# Reshaping a minibinder against an acyl-CoA thioesterase

The binder covers an exposed β-strand edge on an acyl-CoA thioesterase from Alphaproteobacteria, along with a neighbouring hydrophobic patch and the surrounding loops.

Target sequence: MPTPAQTSPRPEIPILEDYAHRVDRDIRFFDLDGVGHVNHAAVARYLEEGRLTYLDGINDPIKADPVFMLAHIAIDYLAQLHWPGTVTVGTRIARFGRSSVHWDQAVFHGGVCAAKARAVMVLADRTREASVPIPDHLRGQLTERGAGPRQQS

Starting minibinder, 94 residues: MDFPDLSDVPDDARLLSREPFPGDEDGDAYITTRAAERDGRTTLYKALTVGDRRRLLEEVSFPADDPSQRFHMASGIPDSVLEIAARDVRKLRR

A model of the two together, with the target as the first chain:
Amino acid sequence: MPTPAQTSPRPEIPILEDYAHRVDRDIRFFDLDGVGHVNHAAVARYLEEGRLTYLDGINDPIKADPVFMLAHIAIDYLAQLHWPGTVTVGTRIARFGRSSVHWDQAVFHGGVCAAKARAVMVLADRTREASVPIPDHLRGQLTERGAGPRQQS
Amino acid sequence: MDFPDLSDVPDDARLLSREPFPGDEDGDAYITTRAAERDGRTTLYKALTVGDRRRLLEEVSFPADDPSQRFHMASGIPDSVLEIAARDVRKLRR
């Protein structure tokens, strides 16, 4: 009896239910590229809004010191997005490093995952140009935000 | 390091461009873009290069026949990634 193959032919195609933190954004006509599809840069901006709303009240991108700064992003474009419509951005933390947060995100349109992304943000001192270990209280806030609202015990 | 490094870039990735890192036009810091095709997809890898050192900044993957392909190729790296990369230029030189 073979163990069911844990092959991942694209088993990492996210579904909306994988994400407790979600934000909706309208597709703007100005988001389109010259062939009428949503511009790659607009998708990256939707993803950024997912991370920023996740961090709201935890780490202010303008005022915080140390501040989480985007250090790397990888985006897989899976299906075209079309105007008009709404996207839903799912955002969760896949893991913490010592000074970093590793994000797992996806962009949904009509229940279809149109893009998936991995992002790394590093907690850094604005003035010393150095990464800073993530304090336990920030780890706790980030973890709680990803657990979603508690509606039952 | 908490960053992905260039060990994740396929050996057969083809160099598409090499541009001076913004603000370092007289130095040895560059942004390189490489491409690989696998399983019907194109992946672009954009990296900071300082001398012999490299840091992976951005990856984008799309179907190889994507009609928007040229817009993916032309996109710039997010400003916040460039900001932290600028700090890395000094570290990589030390």

The binder's strand 4 pairs with the backbone of target Ile73, Ile75 and Tyr77. Its helix 1 sits by target His40, and helix 2 covers target Met69, Leu70 and Ala71. All structures and outcomes here are computed, with no assay behind them. Each step mutates the best design so far, called the reference.

## Step 1: D2E, L57Q, S61V and P78V

We'd expect this variant to bind far more weakly than the reference. Binder Leu57 and Ser61 normally make strand-pairing hydrogen bonds, while loop residues Asp2 and Pro78 contact target Ser99 and Leu70, respectively. The variant cannot be placed reliably, so no single mutation can be blamed.

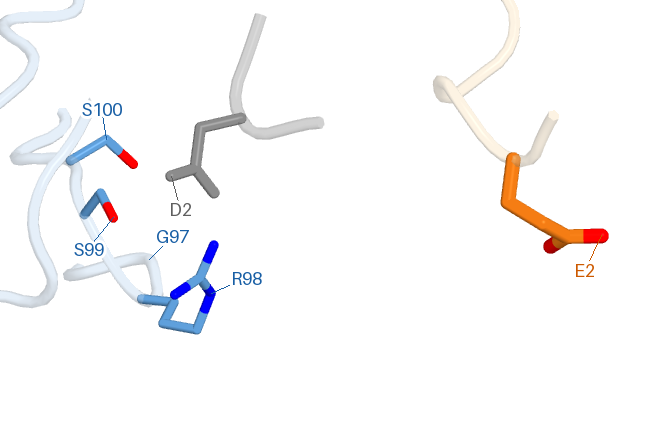
D2E, laid onto the reference pose near target Ser99 and Ser100, with the old side chain gray, the new one orange and target residues blue. These views use one predicted model apiece and draw its polar contacts as dashes; the discussion ignores those that don't recur across predictions.

## Step 2: K91R

In the model, K91R seems to bind about as strongly as the reference, which stays. Lys91 in helix 2 hydrogen-bonds to the backbone of target Glu129, whereas arginine finds no stable partner. Binder Met1 picks up target Val122, so the lost bond may be dispensable or offset.

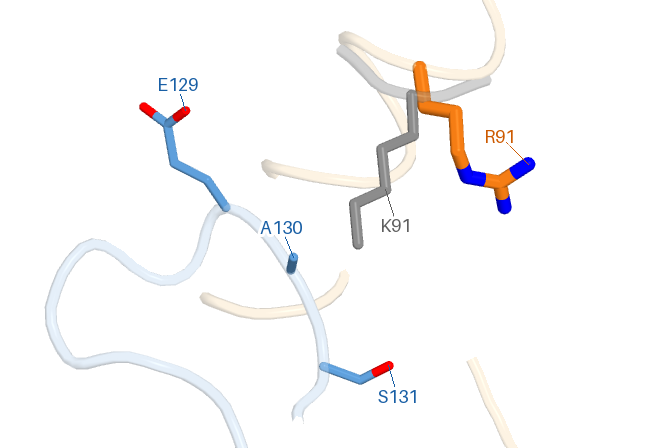
K91R beside target Glu129, Ala130 and Ser131.

## Step 3: L56F

Against L56F, the predicted advantage goes to the reference. Leu56 on strand 4 rests against target His72. Phenylalanine only grazes that histidine, and binder Glu59 loses its hydrogen bond to it, suggesting that the larger ring fits poorly.

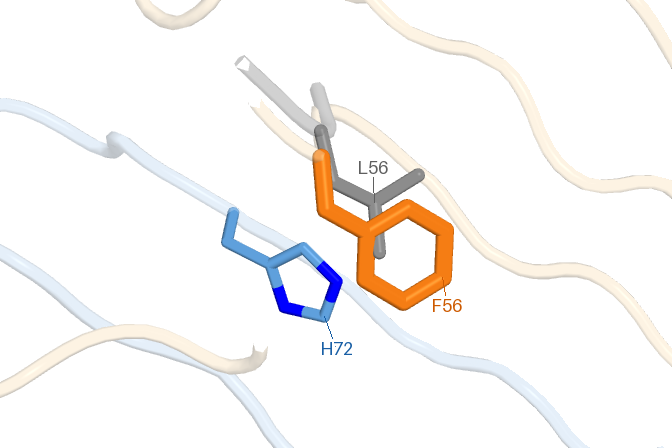
L56F beside target His72.

## Step 4: L56F and E59F

This variant is predicted to be a far worse binder than the reference, and it has no dependable docked position. Glu59 on strand 4 normally hydrogen-bonds to target His72 and forms a salt bridge with target Arg118. Since L56F alone costs less, E59F probably adds damage by putting a bulky apolar ring among polar neighbours.

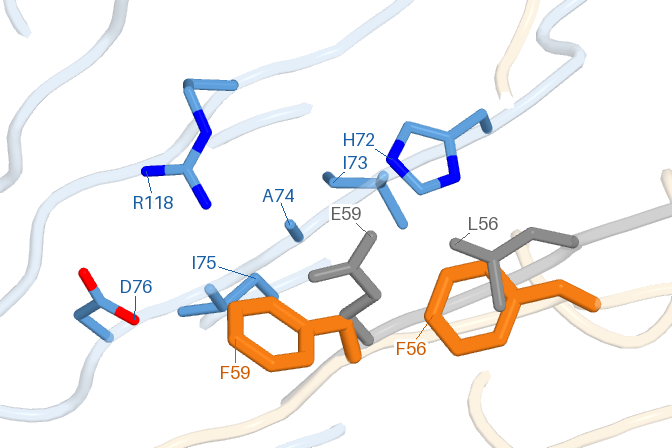
E59F and L56F along target His72 to Asp76, with Arg118.

## Step 5: E59F, H72N, V81Y and K91R

These mutations are expected to leave the binder far less able to bind. In the reference, the binder's own His72 lies against target His40 and Tyr77, and Val81 against target Leu70 and Ala71. No trustworthy complex emerges. K91R is neutral alone and E59F is again a suspect, but the other two may contribute.

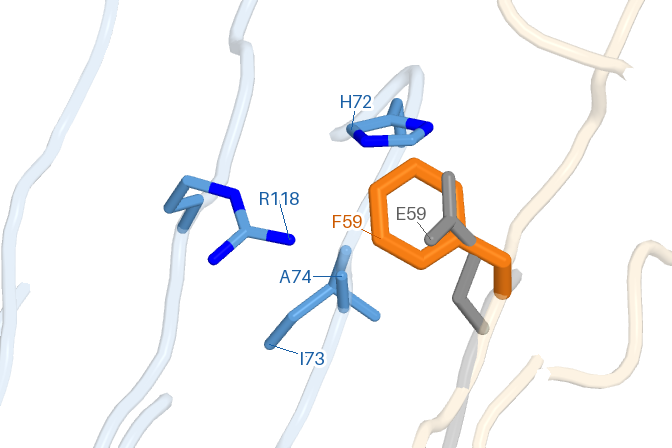
E59F near target His72, Ala74 and Arg118.

## Step 6: R41P and E59N

Here we'd expect much weaker binding than the reference's, and the placement is uncertain. Proline removes the strand 3 side chain that hydrogen-bonds to target Tyr77's backbone, and may distort that strand. Asparagine may be too short to substitute for binder Glu59. The effects cannot be separated, and the starting design remains the reference.

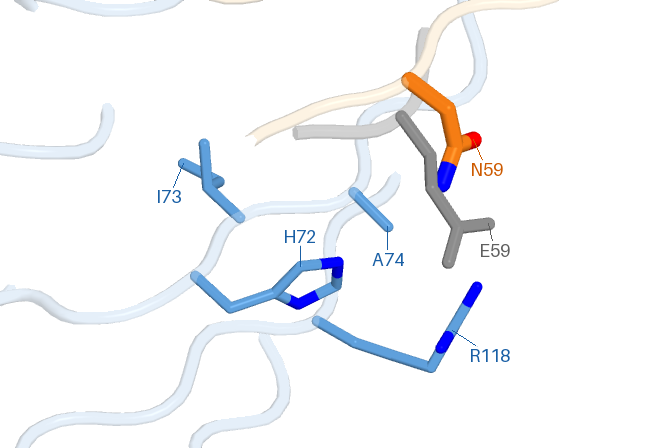
E59N, laid onto the reference pose near target His72 and Arg118.

## Step 7: V81I

V81I seems, by prediction, to bind more strongly than the reference. In helix 2, isoleucine keeps valine's contacts with target Leu70 and Ala71, reaches target His72 and gains a backbone hydrogen bond with Leu70. The extra carbon plausibly fills the patch better. Elsewhere, binder Leu6 replaces Pro4 against target His72, and binder Ser68 loses its bond to target His37. V81I is carried forward.

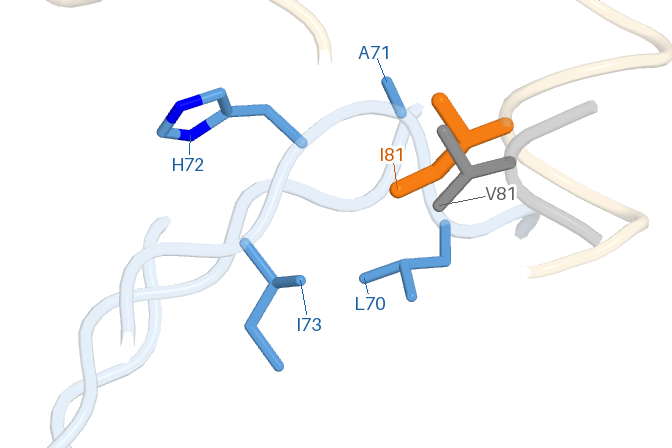
V81I against target Leu70 to Ile73.

## Step 8: R41L and F62M

Comparing predicted binding, the reference has the advantage. Binder Leu41 cannot make arginine's hydrogen bond to target Tyr77, and Met62 on strand 4 only brushes that tyrosine, where phenylalanine packs against it. Binder Phe3 also loses target Ala71, and Glu59 its bond to target His72. Either mutation could be responsible, and neither is kept.

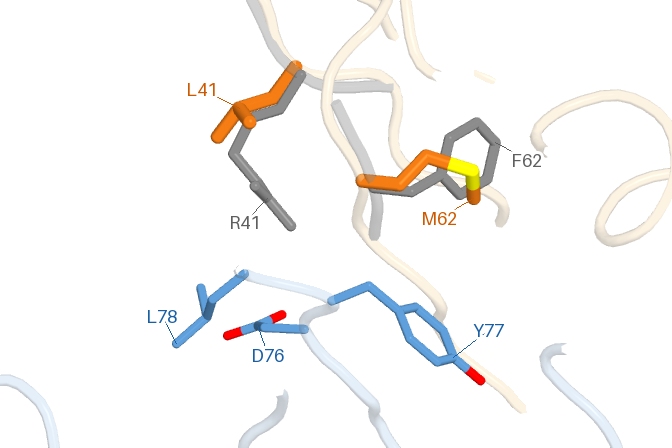
R41L and F62M near target Asp76, Tyr77 and Leu78.

## Step 9: M1D, F3L, E59Q and H72Q

This variant is computed to be a better binder than the reference, and replaces it. Binder Gln59 keeps the strand pairing and its contact with target Ala74, but lets go of target His72, which binder Leu56 and Leu57 now hydrogen-bond through their backbones. Binder Gln72 retains the hydrogen bond to target His40 while losing Tyr77.

At the N-terminus, Asp1 gives up methionine's contact with target Ser131, and Leu3 sits more loosely than phenylalanine against target Ala71. The new bonds along strand 4 may explain the gain, but no mutation earns individual credit.

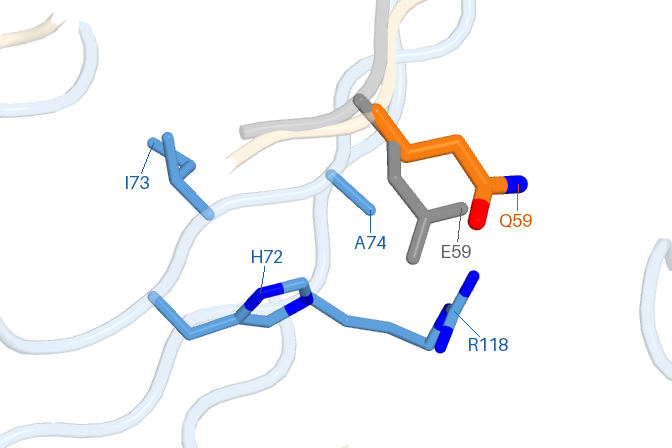
E59Q near target His72, Ala74 and Arg118.

## Step 10: D1Q

D1Q is expected to leave the binder just as able to bind, and is not kept. Aspartate skims target Arg98 and Ser99, while glutamine skims target Val122 and Ser131, as one might expect of a loosely held chain end.

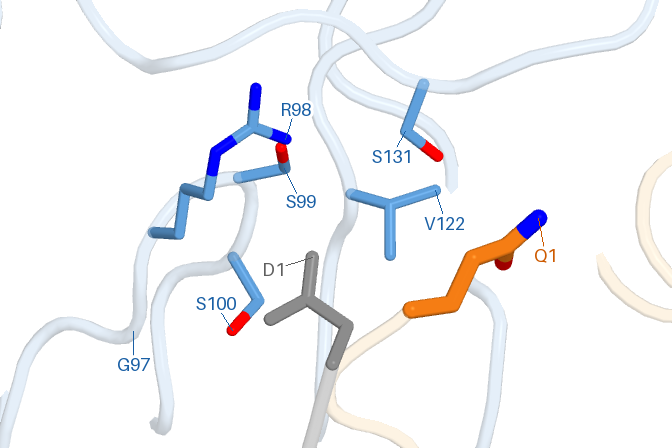
D1Q near target Arg98, Ser99, Val122 and Ser131.

## Step 11: E58D

For E58D, we'd expect binding on par with the reference's. Both acids lie against target Ile73 from strand 4, so this small difference in length appears unimportant. Glu58 stays.

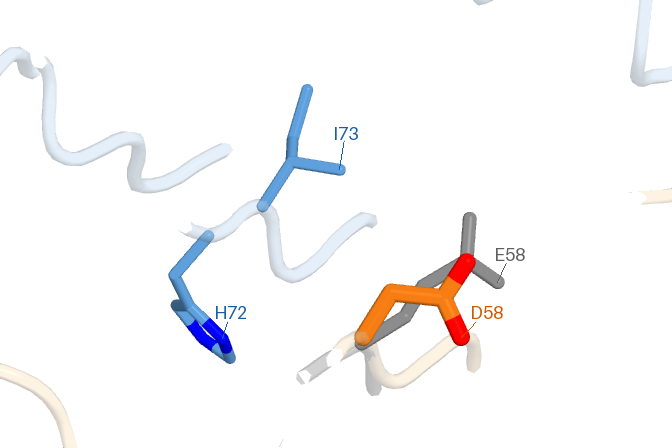
E58D beside target His72 and Ile73.

## Step 12: M73F and G76I

The modelled variant seems to bind about as strongly as the reference, which is retained. Binder position 73 in helix 1 and loop position 76 make no lasting target contact before or after, so the added hydrophobic bulk apparently goes unused.

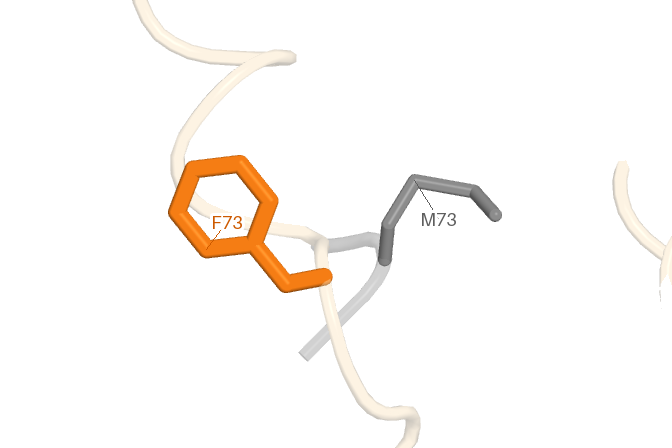
M73F, with no target residue close enough to draw.

## Step 13: Q69K and I84F

In predicted binding, the advantage goes to the variant, which becomes the reference. Phe84 in helix 2 covers target Met69, Ala71 and Val122, just as isoleucine does, perhaps more fully. Binder position 69 in helix 1 has no stable target contact either way, although nearby Pro67 and Phe71 gain target His37 and Val35. Binder Ile81 gains target Ile73 as Glu58 loses it, and binder Pro78 and Ser80 release target Leu70. The ring is a tempting explanation, but it is not tested alone.

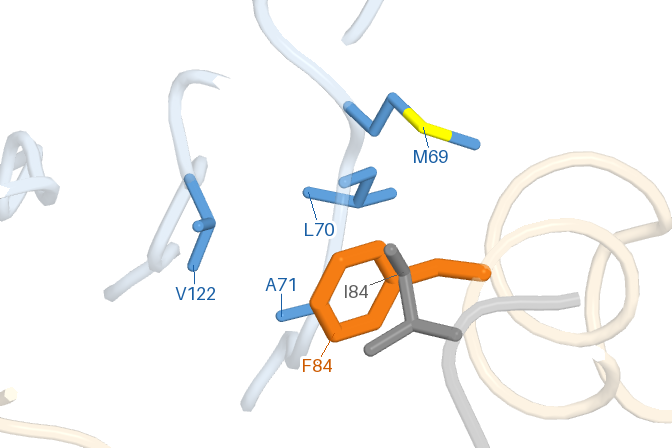
I84F over target Met69, Ala71 and Val122.

## Step 14: I81L

I81L is predicted to be as good a binder as the reference. Leucine keeps target Leu70 and His72 and trades Ile73 for Ala71, while contacts elsewhere come and go. Either branching pattern seems acceptable at this size, and Ile81 stays.

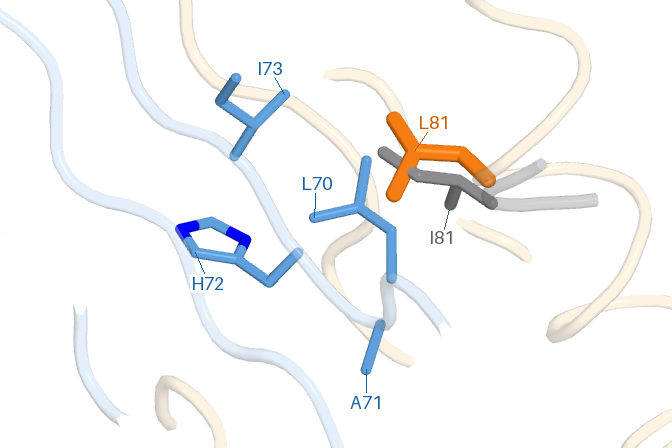
I81L against target Leu70 to Ile73.

## Step 15: R41Y and E83D

This pair is expected to leave the binder about as able to bind, and is not adopted. Binder Tyr41 loses the hydrogen bond to target Tyr77, and the shorter Asp83 in helix 2 hardly reaches target Met69. Neither original contact appears essential.

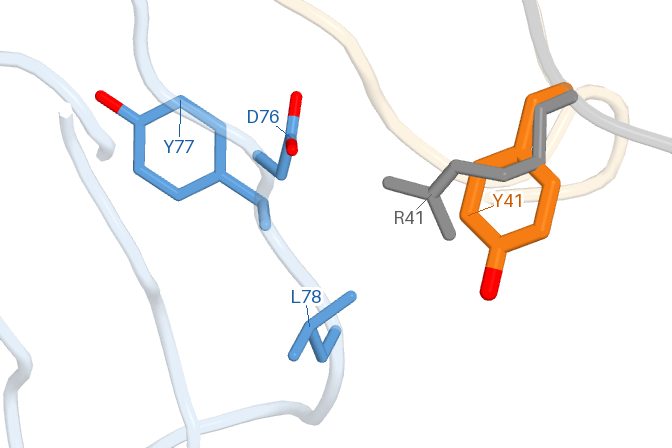
R41Y near target Asp76, Tyr77 and Leu78.

## What the target wants from a binder

The best design comes from step 13 and carries M1D, F3L, E59Q, Q69K, H72Q, V81I and I84F. Its interface is confidently modelled, and it is predicted to bind far better than the starting design.

Final sequence: DDLPDLSDVPDDARLLSREPFPGDEDGDAYITTRAAERDGRTTLYKALTVGDRRRLLEQVSFPADDPSKRFQMASGIPDSILEFAARDVRKLRR

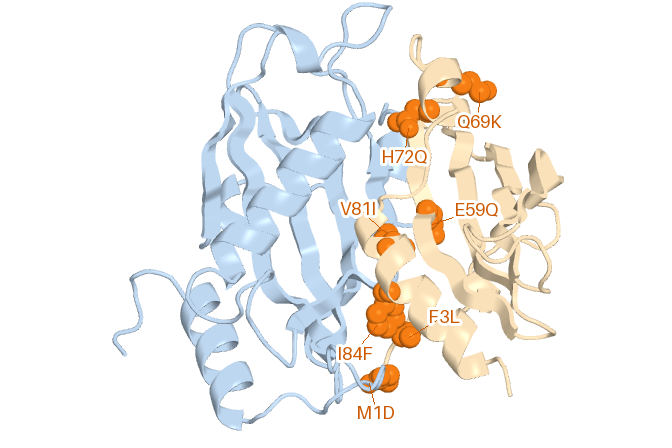
The final complex, with the target pale blue, the binder pale orange and mutated side chains as orange spheres.

The predictions favor preserving the backbone pairing of binder positions 57, 59 and 61 with target Ile73, Ile75 and Tyr77. Along that strand, leucine is preferred to phenylalanine at 56, and either acid serves at 58. Position 59 accepts glutamate or glutamine, suggesting that a long polar side chain matters more than charge. Binder Phe59, Asn59 and Pro41 are best avoided, although each is tried only in combination.

In helix 1, glutamine at binder position 72 maintains the hydrogen bond to target His40, while extra bulk at binder 73 and 76 adds nothing evident. Over the target's hydrophobic patch, from Met69 to Ala71 and across to Val122, the predictions favor substantial apolar side chains on helix 2: isoleucine or leucine rather than valine at 81 and, less certainly, phenylalanine at 84.